Engineer: The target is the bacterial small ribosomal subunit protein bS20: MPNHKSAEKRERQNKIRNAVNTSNRTRLRSQIRSLRSVIAAGNASEAQTVLSQTVSIIDKAVQKGVLHRNTAARHKARLTVRVNAIAAK
The starting nanobody is: QVQLVESGGGSVQAGGSLRLSCAASGYTDGISIMGWFRQAPGKEREGVAALYTLFGDTYYADSVKGRFTVSLDNAKNTVYLQMNSLKPEDTALYYCAAALKDTEDRDDPSVYNYWGQGTQVTVSA

Modelled complex:
């Protein structure tokens, strides 16, 4: 009796957690795509704004366990360099 | 909830090329790493290549660097392993695998949640 209810609760929580993580990954993927598009367009002011938003979402993804911290640090640095290159023109 | 189907294996002479495909279906948006593993008779399963799906980072075993290339077609949810300059030592059963967690332990089979059935690659001298 208690084991059956505990297993059902655990399964529901796993499904919710998986859905949230998938949504967080989809949001992050969409944000990175947006930043890359703005970088390709060459608009330095918009790229800096979108970069700031992207860094915040990456940092939250690390906090939620969606993204490893080393991966996050590497790509934040790469994206920042690309955006700064547009501004320096 | 993710299904992986490999294809493209076969027999080829040394120096030849093959391209393996791994079609992913189901809840593929949750996949962080797509890996290729291989297992030769009498040997342990070893990591060959890995692709991180968010940023596209790729990693290769030293034995295949410069000869193998992993790539992803997001539109088809398909990962490829282009194998060039094949050697008899590359003969093995090749597996596609998917990991949900973004981890640096990409060569450890235990971090992968989903596995294909494998496709045989045979390289003749």
Where do they meet?

Analyst: On a mostly helical target surface, where Leu28, Ile32, Ile58, Leu67 and Leu79 offer nonpolar contacts beside His75 and arginines 25, 29, 36, 74 and 78. The binder's CDR2 sits centrally, flanked by CDR1 and CDR3. Numbering is sequential along each chain, not an antibody scheme. All structures and binding effects are computed estimates, untested by experiment.

Engineer: With the starting nanobody as the baseline, what does p.Ser32Tyr/p.Gly56Tyr/p.Asp57His do?

Analyst: It is predicted to be deleterious. Originally, binder Ser32 hydrogen-bonds to target Arg25, and Asp57 forms salt bridges with target Arg74 and Arg78. The variant has no reliable placement, so its new contacts are unknown.

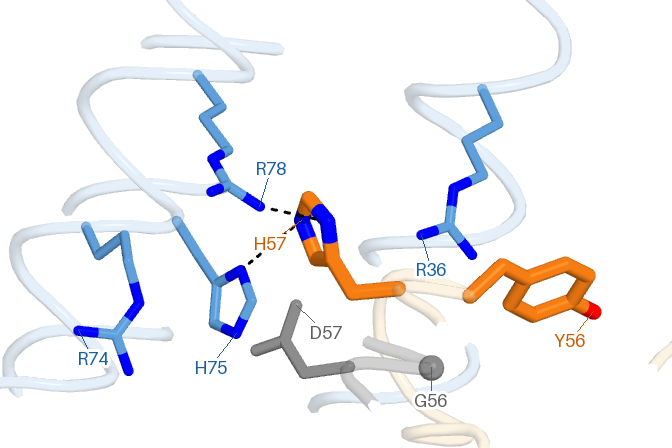
Binder p.Asp57His/p.Gly56Tyr near target Arg36, Arg74, His75 and Arg78, with old side chains gray, new ones orange and target residues blue. Only one of the repeated predictions is pictured each time, with dashes for its possible hydrogen bonds; the text goes by what most predictions agree on, which may be fewer bonds.

Engineer: How about p.Asp29Tyr/p.Thr53Gln/p.Phe55His?

Analyst: That is expected to hurt, and its pose is uncertain. Binder Phe55 normally rests against target Ile32, Ile58, Leu67, Thr71 and His75. Polar histidine may suit that largely greasy pocket poorly, though Thr53's hydrogen bond to target Arg25 is also at stake.

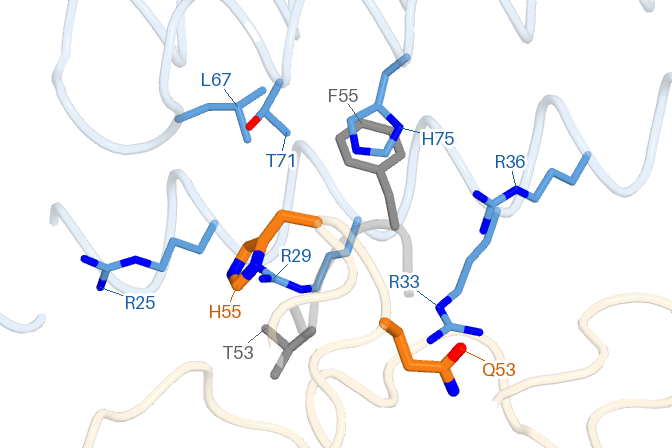
Binder p.Phe55His/p.Thr53Gln near target Arg25, Arg29, Leu67 and His75.

Engineer: And p.Asp29Glu/p.Phe55Leu/p.Tyr59Asn?

Analyst: This is predicted to be neutral, so the baseline stays. Binder Glu29 keeps touching target Thr22, while Asn59 gives up only a glancing contact. Leu55 retains target Ile32, Leu67 and His75, loses Ile58 and Thr71, and adds a backbone hydrogen bond to Arg36. A smaller hydrophobic residue apparently serves in this combination.

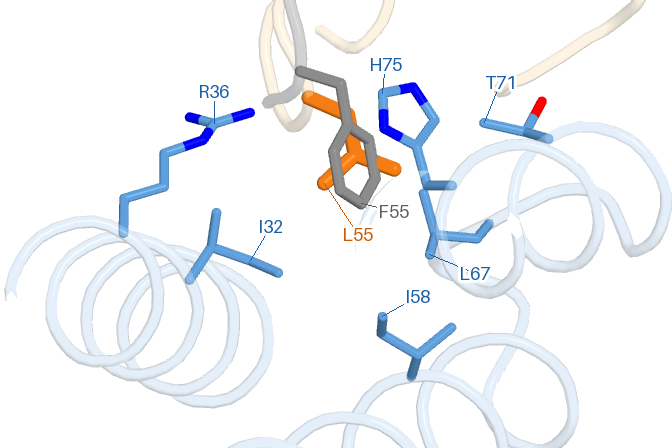
Binder p.Phe55Leu among target Ile32, Arg36, Ile58, Leu67, Thr71 and His75.

Engineer: What comes of p.Gly56Tyr/p.Asp57His/p.Glu104Asp?

Analyst: A large predicted gain, making this the baseline. The pose shifts, and binder Tyr56 lies against target Arg36, where glycine had no stable contact. His57 gives up aspartate's salt bridges but keeps the hydrogen bond to target His75 and packs against His75, Arg78 and Leu79. Asp104 trades glutamate's hydrogen bond to target Asn70 for a salt bridge with Arg74, and binder Tyr52 now meets His75.

Rings can lie along arginine side chains, which may help here. The first trial also had Tyr56 and His57, so the difference presumably lies in keeping Ser32, adding Asp104, or both.

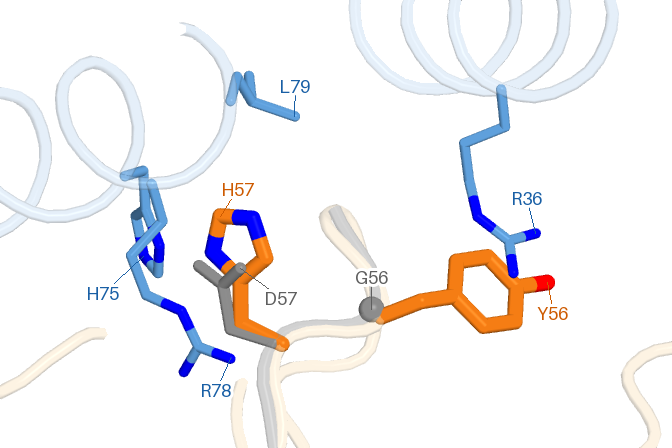
Binder p.Asp57His/p.Gly56Tyr near target Arg36, His75, Arg78 and Leu79, with the old binder laid onto the new pose.

Engineer: From there, what does p.Asp29Gly/p.Gly30Ser/p.Leu54Ile do?

Analyst: It is much less likely to bind, by the model. Binder Gly29 keeps the backbone hydrogen bond to target Arg25, and Ile54 exchanges Arg25 for Leu28 while retaining Arg29. Elsewhere, binder Thr58 and Asp102 lose hydrogen bonds to target Arg78 and Thr71. These modest changes don't readily explain such a drop.

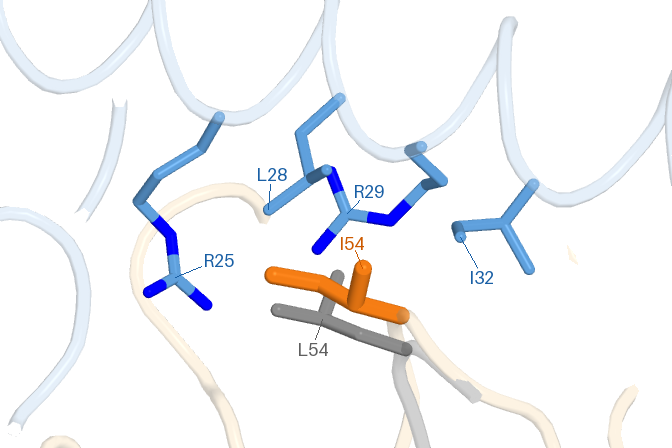
Binder p.Leu54Ile beside target Arg25, Leu28, Arg29 and Ile32.

Engineer: What about p.Asp29Gly/p.Ile31Leu/p.Ile33Met?

Analyst: It is predicted to be very damaging, with no dependable pose. Binder Ile31 only grazed target Arg25, and Ile33 had no lasting contact. Glycine at 29 removes a negative charge and may loosen CDR1, but the cause is unresolved.

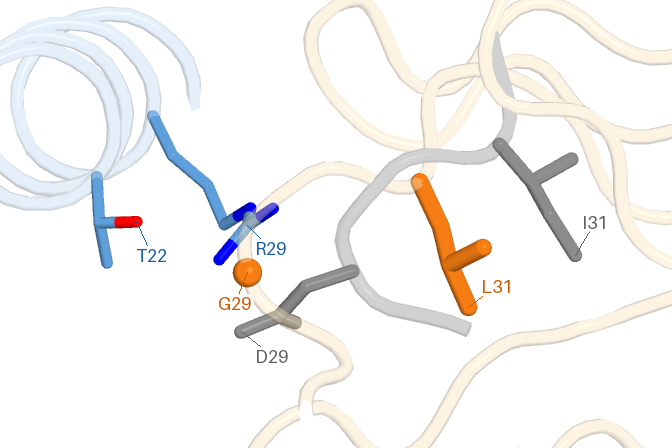
Binder p.Asp29Gly/p.Ile31Leu near target Thr22 and Arg29.

Engineer: And p.Ser32Asp/p.Leu54Tyr/p.Phe55Asn?

Analyst: A large predicted loss, and the binder cannot be placed reliably. Baseline Phe55 contacts target Ile32, Ile58, Leu67, His75 and Leu79. Small, polar asparagine would probably fill that pocket badly, while tyrosine may crowd Leu54's place against target Arg25 and Arg29.

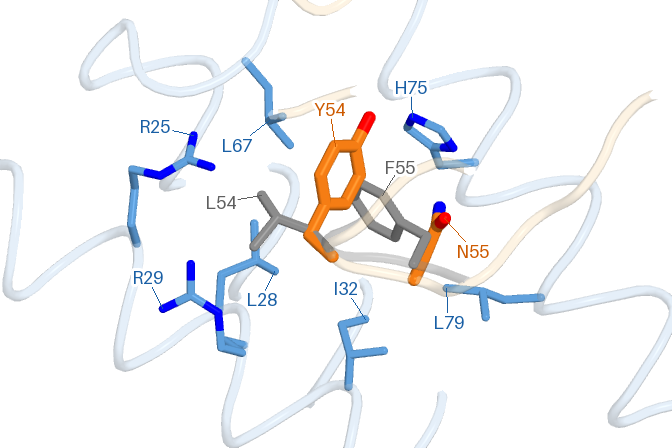
Binder p.Phe55Asn/p.Leu54Tyr laid onto the baseline pose near target Leu28, Arg29, Ile32 and Leu67.

Engineer: How does p.Asp29Asn/p.His57Asp/p.Asp104Glu fare?

Analyst: It is expected to hurt badly. Binder Asp57 regains salt bridges with target Arg74 and Arg78 but loses histidine's packing, Glu104 returns to target Asn70, and Asn29 lacks the backbone bond to target Arg25. The pose shifts, taking binder Tyr52 off target His75 and Tyr56 off Arg36. The restored charge pairs apparently cannot compensate.

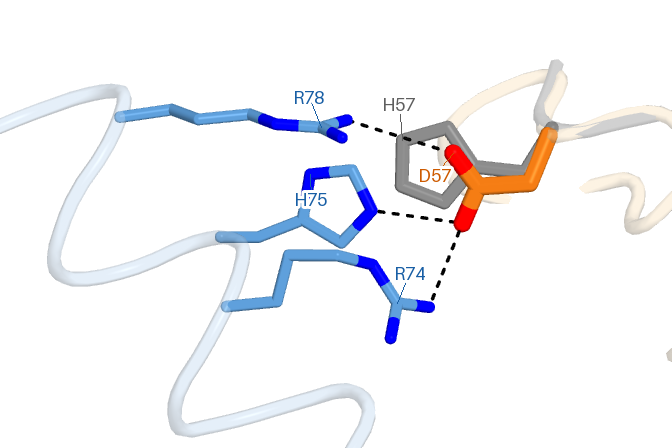
Binder p.His57Asp near target Arg74, His75 and Arg78, with the old binder laid onto the new pose.

Engineer: What happens with p.Tyr56Ser/p.Thr58Ala/p.Tyr59Ser?

Analyst: That is predicted to be strongly deleterious, leaving the pose undefined. Binder Tyr56 and Tyr59 lay against target Arg36 and Arg78, and serines probably cannot cover those surfaces. Thr58 bonded to Arg78 through its backbone, which alanine could in principle still do.

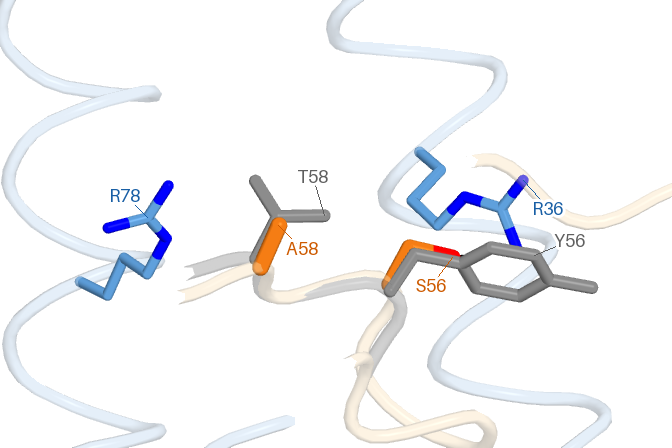
Binder p.Tyr56Ser/p.Thr58Ala near target Arg36 and Arg78.

Engineer: And p.Leu54Ala/p.Phe55Tyr/p.Tyr56Pro?

Analyst: By the model, binding is far less likely, and no convincing pose emerges. Alanine shortens the side chain facing target Arg25 and Arg29, tyrosine brings a hydroxyl to the nonpolar pocket, and proline replaces the ring against target Arg36 while constraining the backbone. Any could contribute.

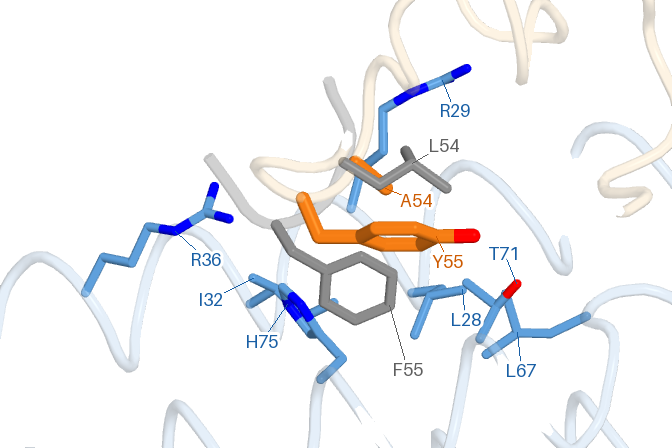
Binder p.Phe55Tyr/p.Leu54Ala near target Leu28, Arg29, Ile32, Leu67 and His75.

Engineer: What of p.Asp29Trp/p.Leu54Gln/p.Phe55Ile?

Analyst: A steep predicted loss, without a trustworthy pose. Binder position 54 turns polar and 29 bulky, both near target Arg25. Isoleucine keeps 55 hydrophobic, but branches closer to the backbone than the leucine tolerated earlier and may fit differently.

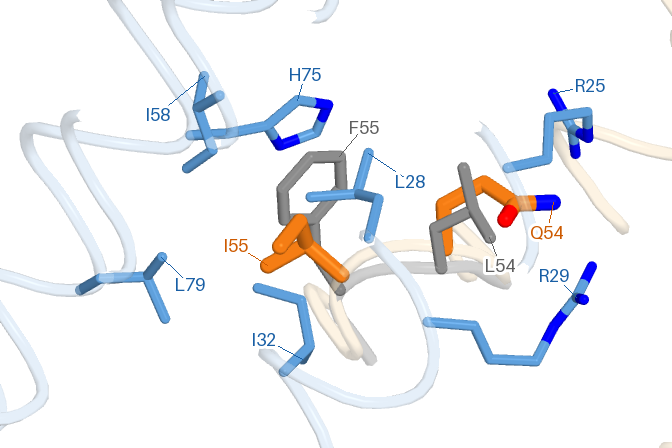
Binder p.Phe55Ile/p.Leu54Gln laid onto the baseline pose near target Arg25, Arg29, Ile32 and Ile58.

Engineer: How does p.Ile31Leu/p.Tyr56Phe/p.Asp104Gly compare?

Analyst: It is predicted to be highly damaging, and its placement is unclear. Glycine cannot form binder Asp104's salt bridge with target Arg74, a plausible cause. However, the ring against target Arg36 also loses its hydroxyl, and these effects cannot be separated.

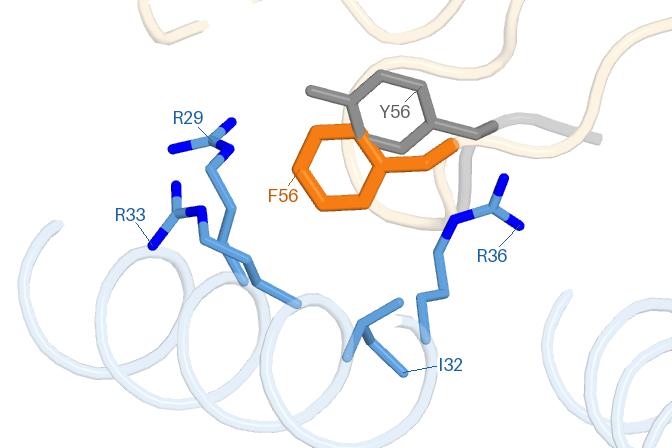
Binder p.Tyr56Phe near target Arg29, Ile32, Arg33 and Arg36.

Engineer: And p.Ser32Trp/p.Phe55Trp/p.Tyr56Glu?

Analyst: This is expected to hurt greatly, with no settled pose. Tryptophan may overfill binder Phe55's pocket, or crowd target Arg25 from position 32. Glutamate could pair with target Arg36, but lacks tyrosine's broad face.

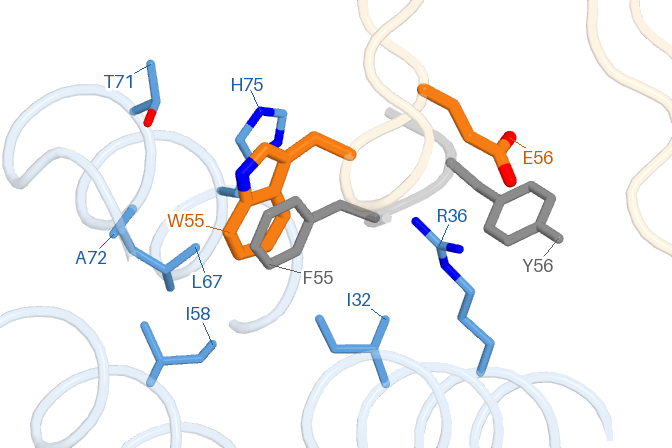
Binder p.Phe55Trp/p.Tyr56Glu near target Ile32, Arg36, Ile58, Leu67 and His75.

Engineer: What does p.Asp29Gly/p.Tyr56Phe/p.His57Asp give?

Analyst: A predicted loss. In a shifted pose, binder Phe56 leaves target Arg36, and Asp57 again trades packing for salt bridges with target Arg74 and Arg78. CDR1 adds backbone bonds to target Asn18 and Asn21, but binder Tyr52, Leu54 and Phe55 each lose packing. Keeping CDR2 snug seems to matter more.

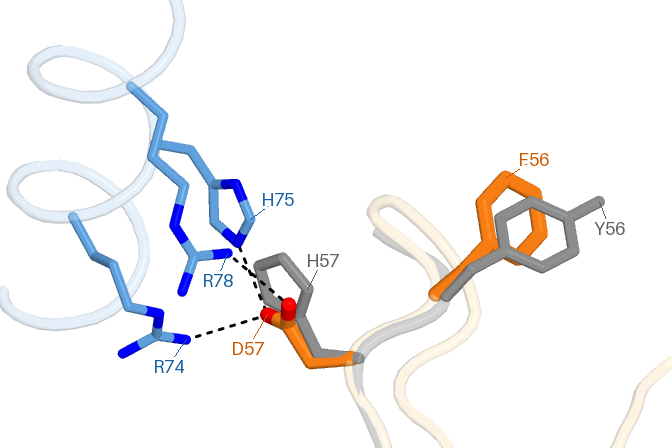
Binder p.His57Asp/p.Tyr56Phe near target Arg74, His75 and Arg78, with the old binder laid onto the new pose.

Engineer: How about p.Gly30Ser/p.Leu54Val/p.Tyr56Phe?

Analyst: It is predicted to be severely deleterious, and no pose is credible. Valine may be too short to replace binder Leu54 against target Arg25 and Arg29. Every variant with Phe56 has fallen behind, hinting that tyrosine's hydroxyl matters, though none isolates it.

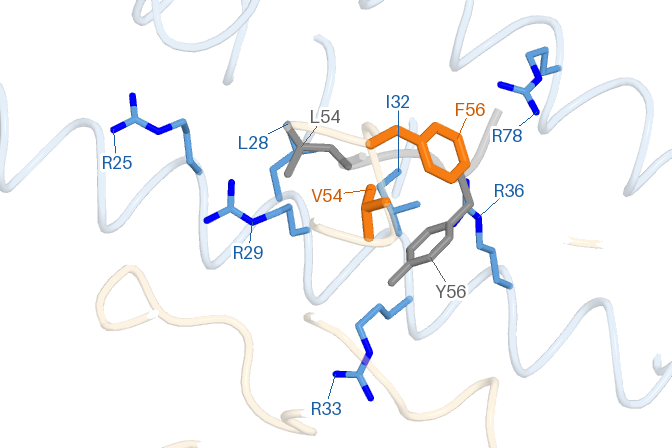
Binder p.Leu54Val/p.Tyr56Phe near target Arg25, Leu28, Arg29 and Arg36.

Engineer: And p.Ser32Glu/p.Tyr52Gln/p.Asp102His?

Analyst: The model makes this much less likely to bind and cannot position it with confidence. Binder Tyr52 lay against target His75, while Asp102 hydrogen-bonded to Thr71 and His75 and touched Leu67. Replacing both probably disrupts the contacts around that histidine.

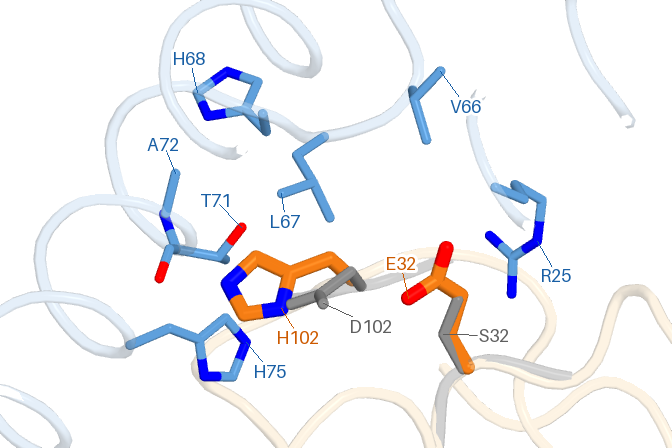
Binder p.Asp102His/p.Ser32Glu laid onto the baseline pose near target Arg25, Leu67, Thr71 and His75.

Engineer: What follows from p.Ser32Gln/p.Tyr56Arg/p.His57Asn?

Analyst: A large predicted loss, with the pose left in doubt. Arginine at binder position 56 could repel target Arg36. Asparagine can hydrogen-bond, but offers less surface than His57 did to target His75, Arg78 and Leu79.

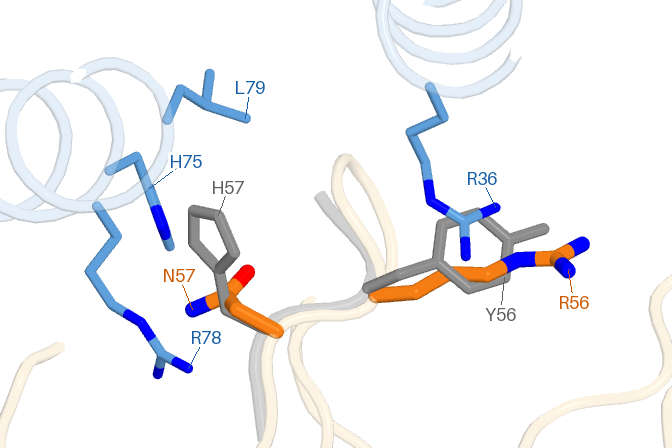
Binder p.His57Asn/p.Tyr56Arg laid onto the baseline pose near target Arg36, His75, Arg78 and Leu79.

Engineer: And p.Gly30Ser/p.Ile31Leu/p.Leu54Ile?

Analyst: That is predicted to be beneficial and becomes the baseline. Binder positions 30 and 31 previously just brushed target Arg25. Now both make backbone hydrogen bonds to it, and Leu31 and Thr53 also bond through their backbones to target Arg29. Ile54 packs against target Leu28 and Arg29, leaving Arg25.

These backbone bonds suggest a better-seated CDR1. Ser30 and Ile54 fared poorly earlier with Gly29 and Ile31, so their value seems to depend on keeping Asp29, adding Leu31, or both.

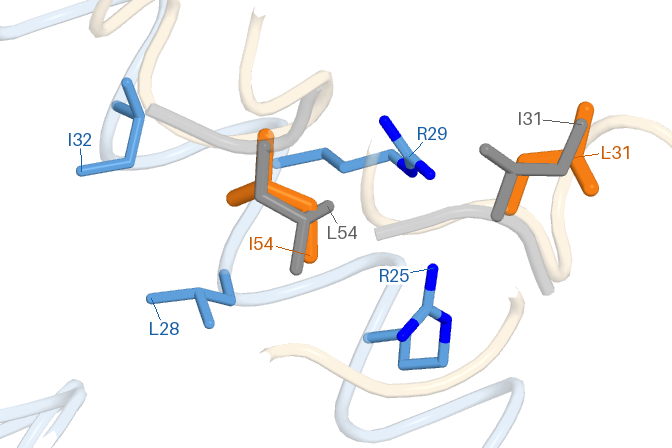
Binder p.Leu54Ile/p.Ile31Leu beside target Arg25, Leu28, Arg29 and Ile32.

Engineer: From that baseline, what does p.Leu31Glu/p.Asp102Val/p.Asp104Ser do?

Analyst: It is expected to hurt substantially, and the pose becomes unreliable. Valine cannot make binder Asp102's side-chain hydrogen bond to target His75, nor serine Asp104's salt bridge with target Arg74. Glu31 may also disturb CDR1's backbone bonds.

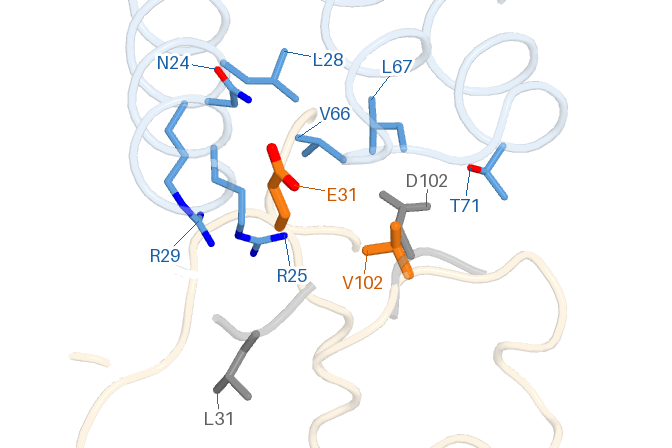
Binder p.Asp102Val/p.Leu31Glu laid onto the baseline pose near target Arg25, Arg29, Leu67 and Thr71.

Engineer: Which design is best overall?

Analyst: The one carrying p.Gly30Ser/p.Ile31Leu/p.Leu54Ile/p.Gly56Tyr/p.Asp57His/p.Glu104Asp, a large predicted gain over the start, with a confidently modeled interface: QVQLVESGGGSVQAGGSLRLSCAASGYTDSLSIMGWFRQAPGKEREGVAALYTIFYHTYYADSVKGRFTVSLDNAKNTVYLQMNSLKPEDTALYYCAAALKDTDDRDDPSVYNYWGQGTQVTVSA

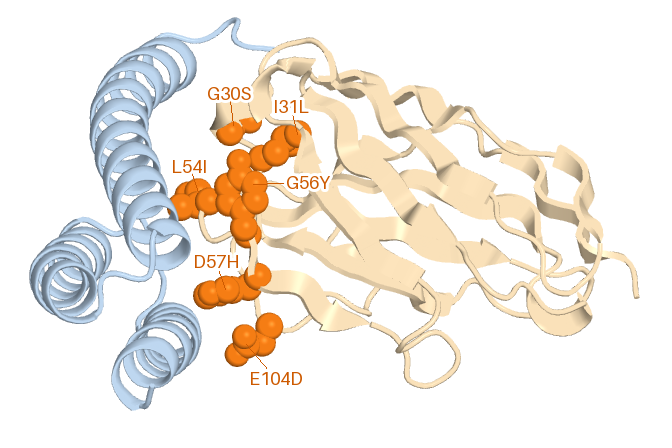
The final complex, with the target pale blue, the binder pale orange and side chains differing from the start as orange spheres.

Engineer: So what does this target want from a binder?

Analyst: The predictions favor a hydrophobic CDR2 center: Phe55 in the target pocket around Ile32, Ile58 and Leu67, with isoleucine or leucine at 54 beside target Arg29. Around it they favor rings, with binder Tyr56 on target Arg36, Tyr52 and His57 on His75, and Tyr59 on Arg78. In CDR3, they favor Asp102 bonding to target His75 and Asp104 pairing with Arg74. In CDR1, Asp29, Ser30 and Leu31 present backbone to target Arg25 and Arg29, beside a small Ser32.

They disfavor combinations with polar or oversized residues at 55, larger residues at 32, glycine at 29, or loss of Tyr56 or the CDR3 aspartates. Acid is not automatically favored on this basic target either, since returning 57 to aspartate accompanied predicted losses. Because substitutions always came together, these position-by-position preferences remain inferences.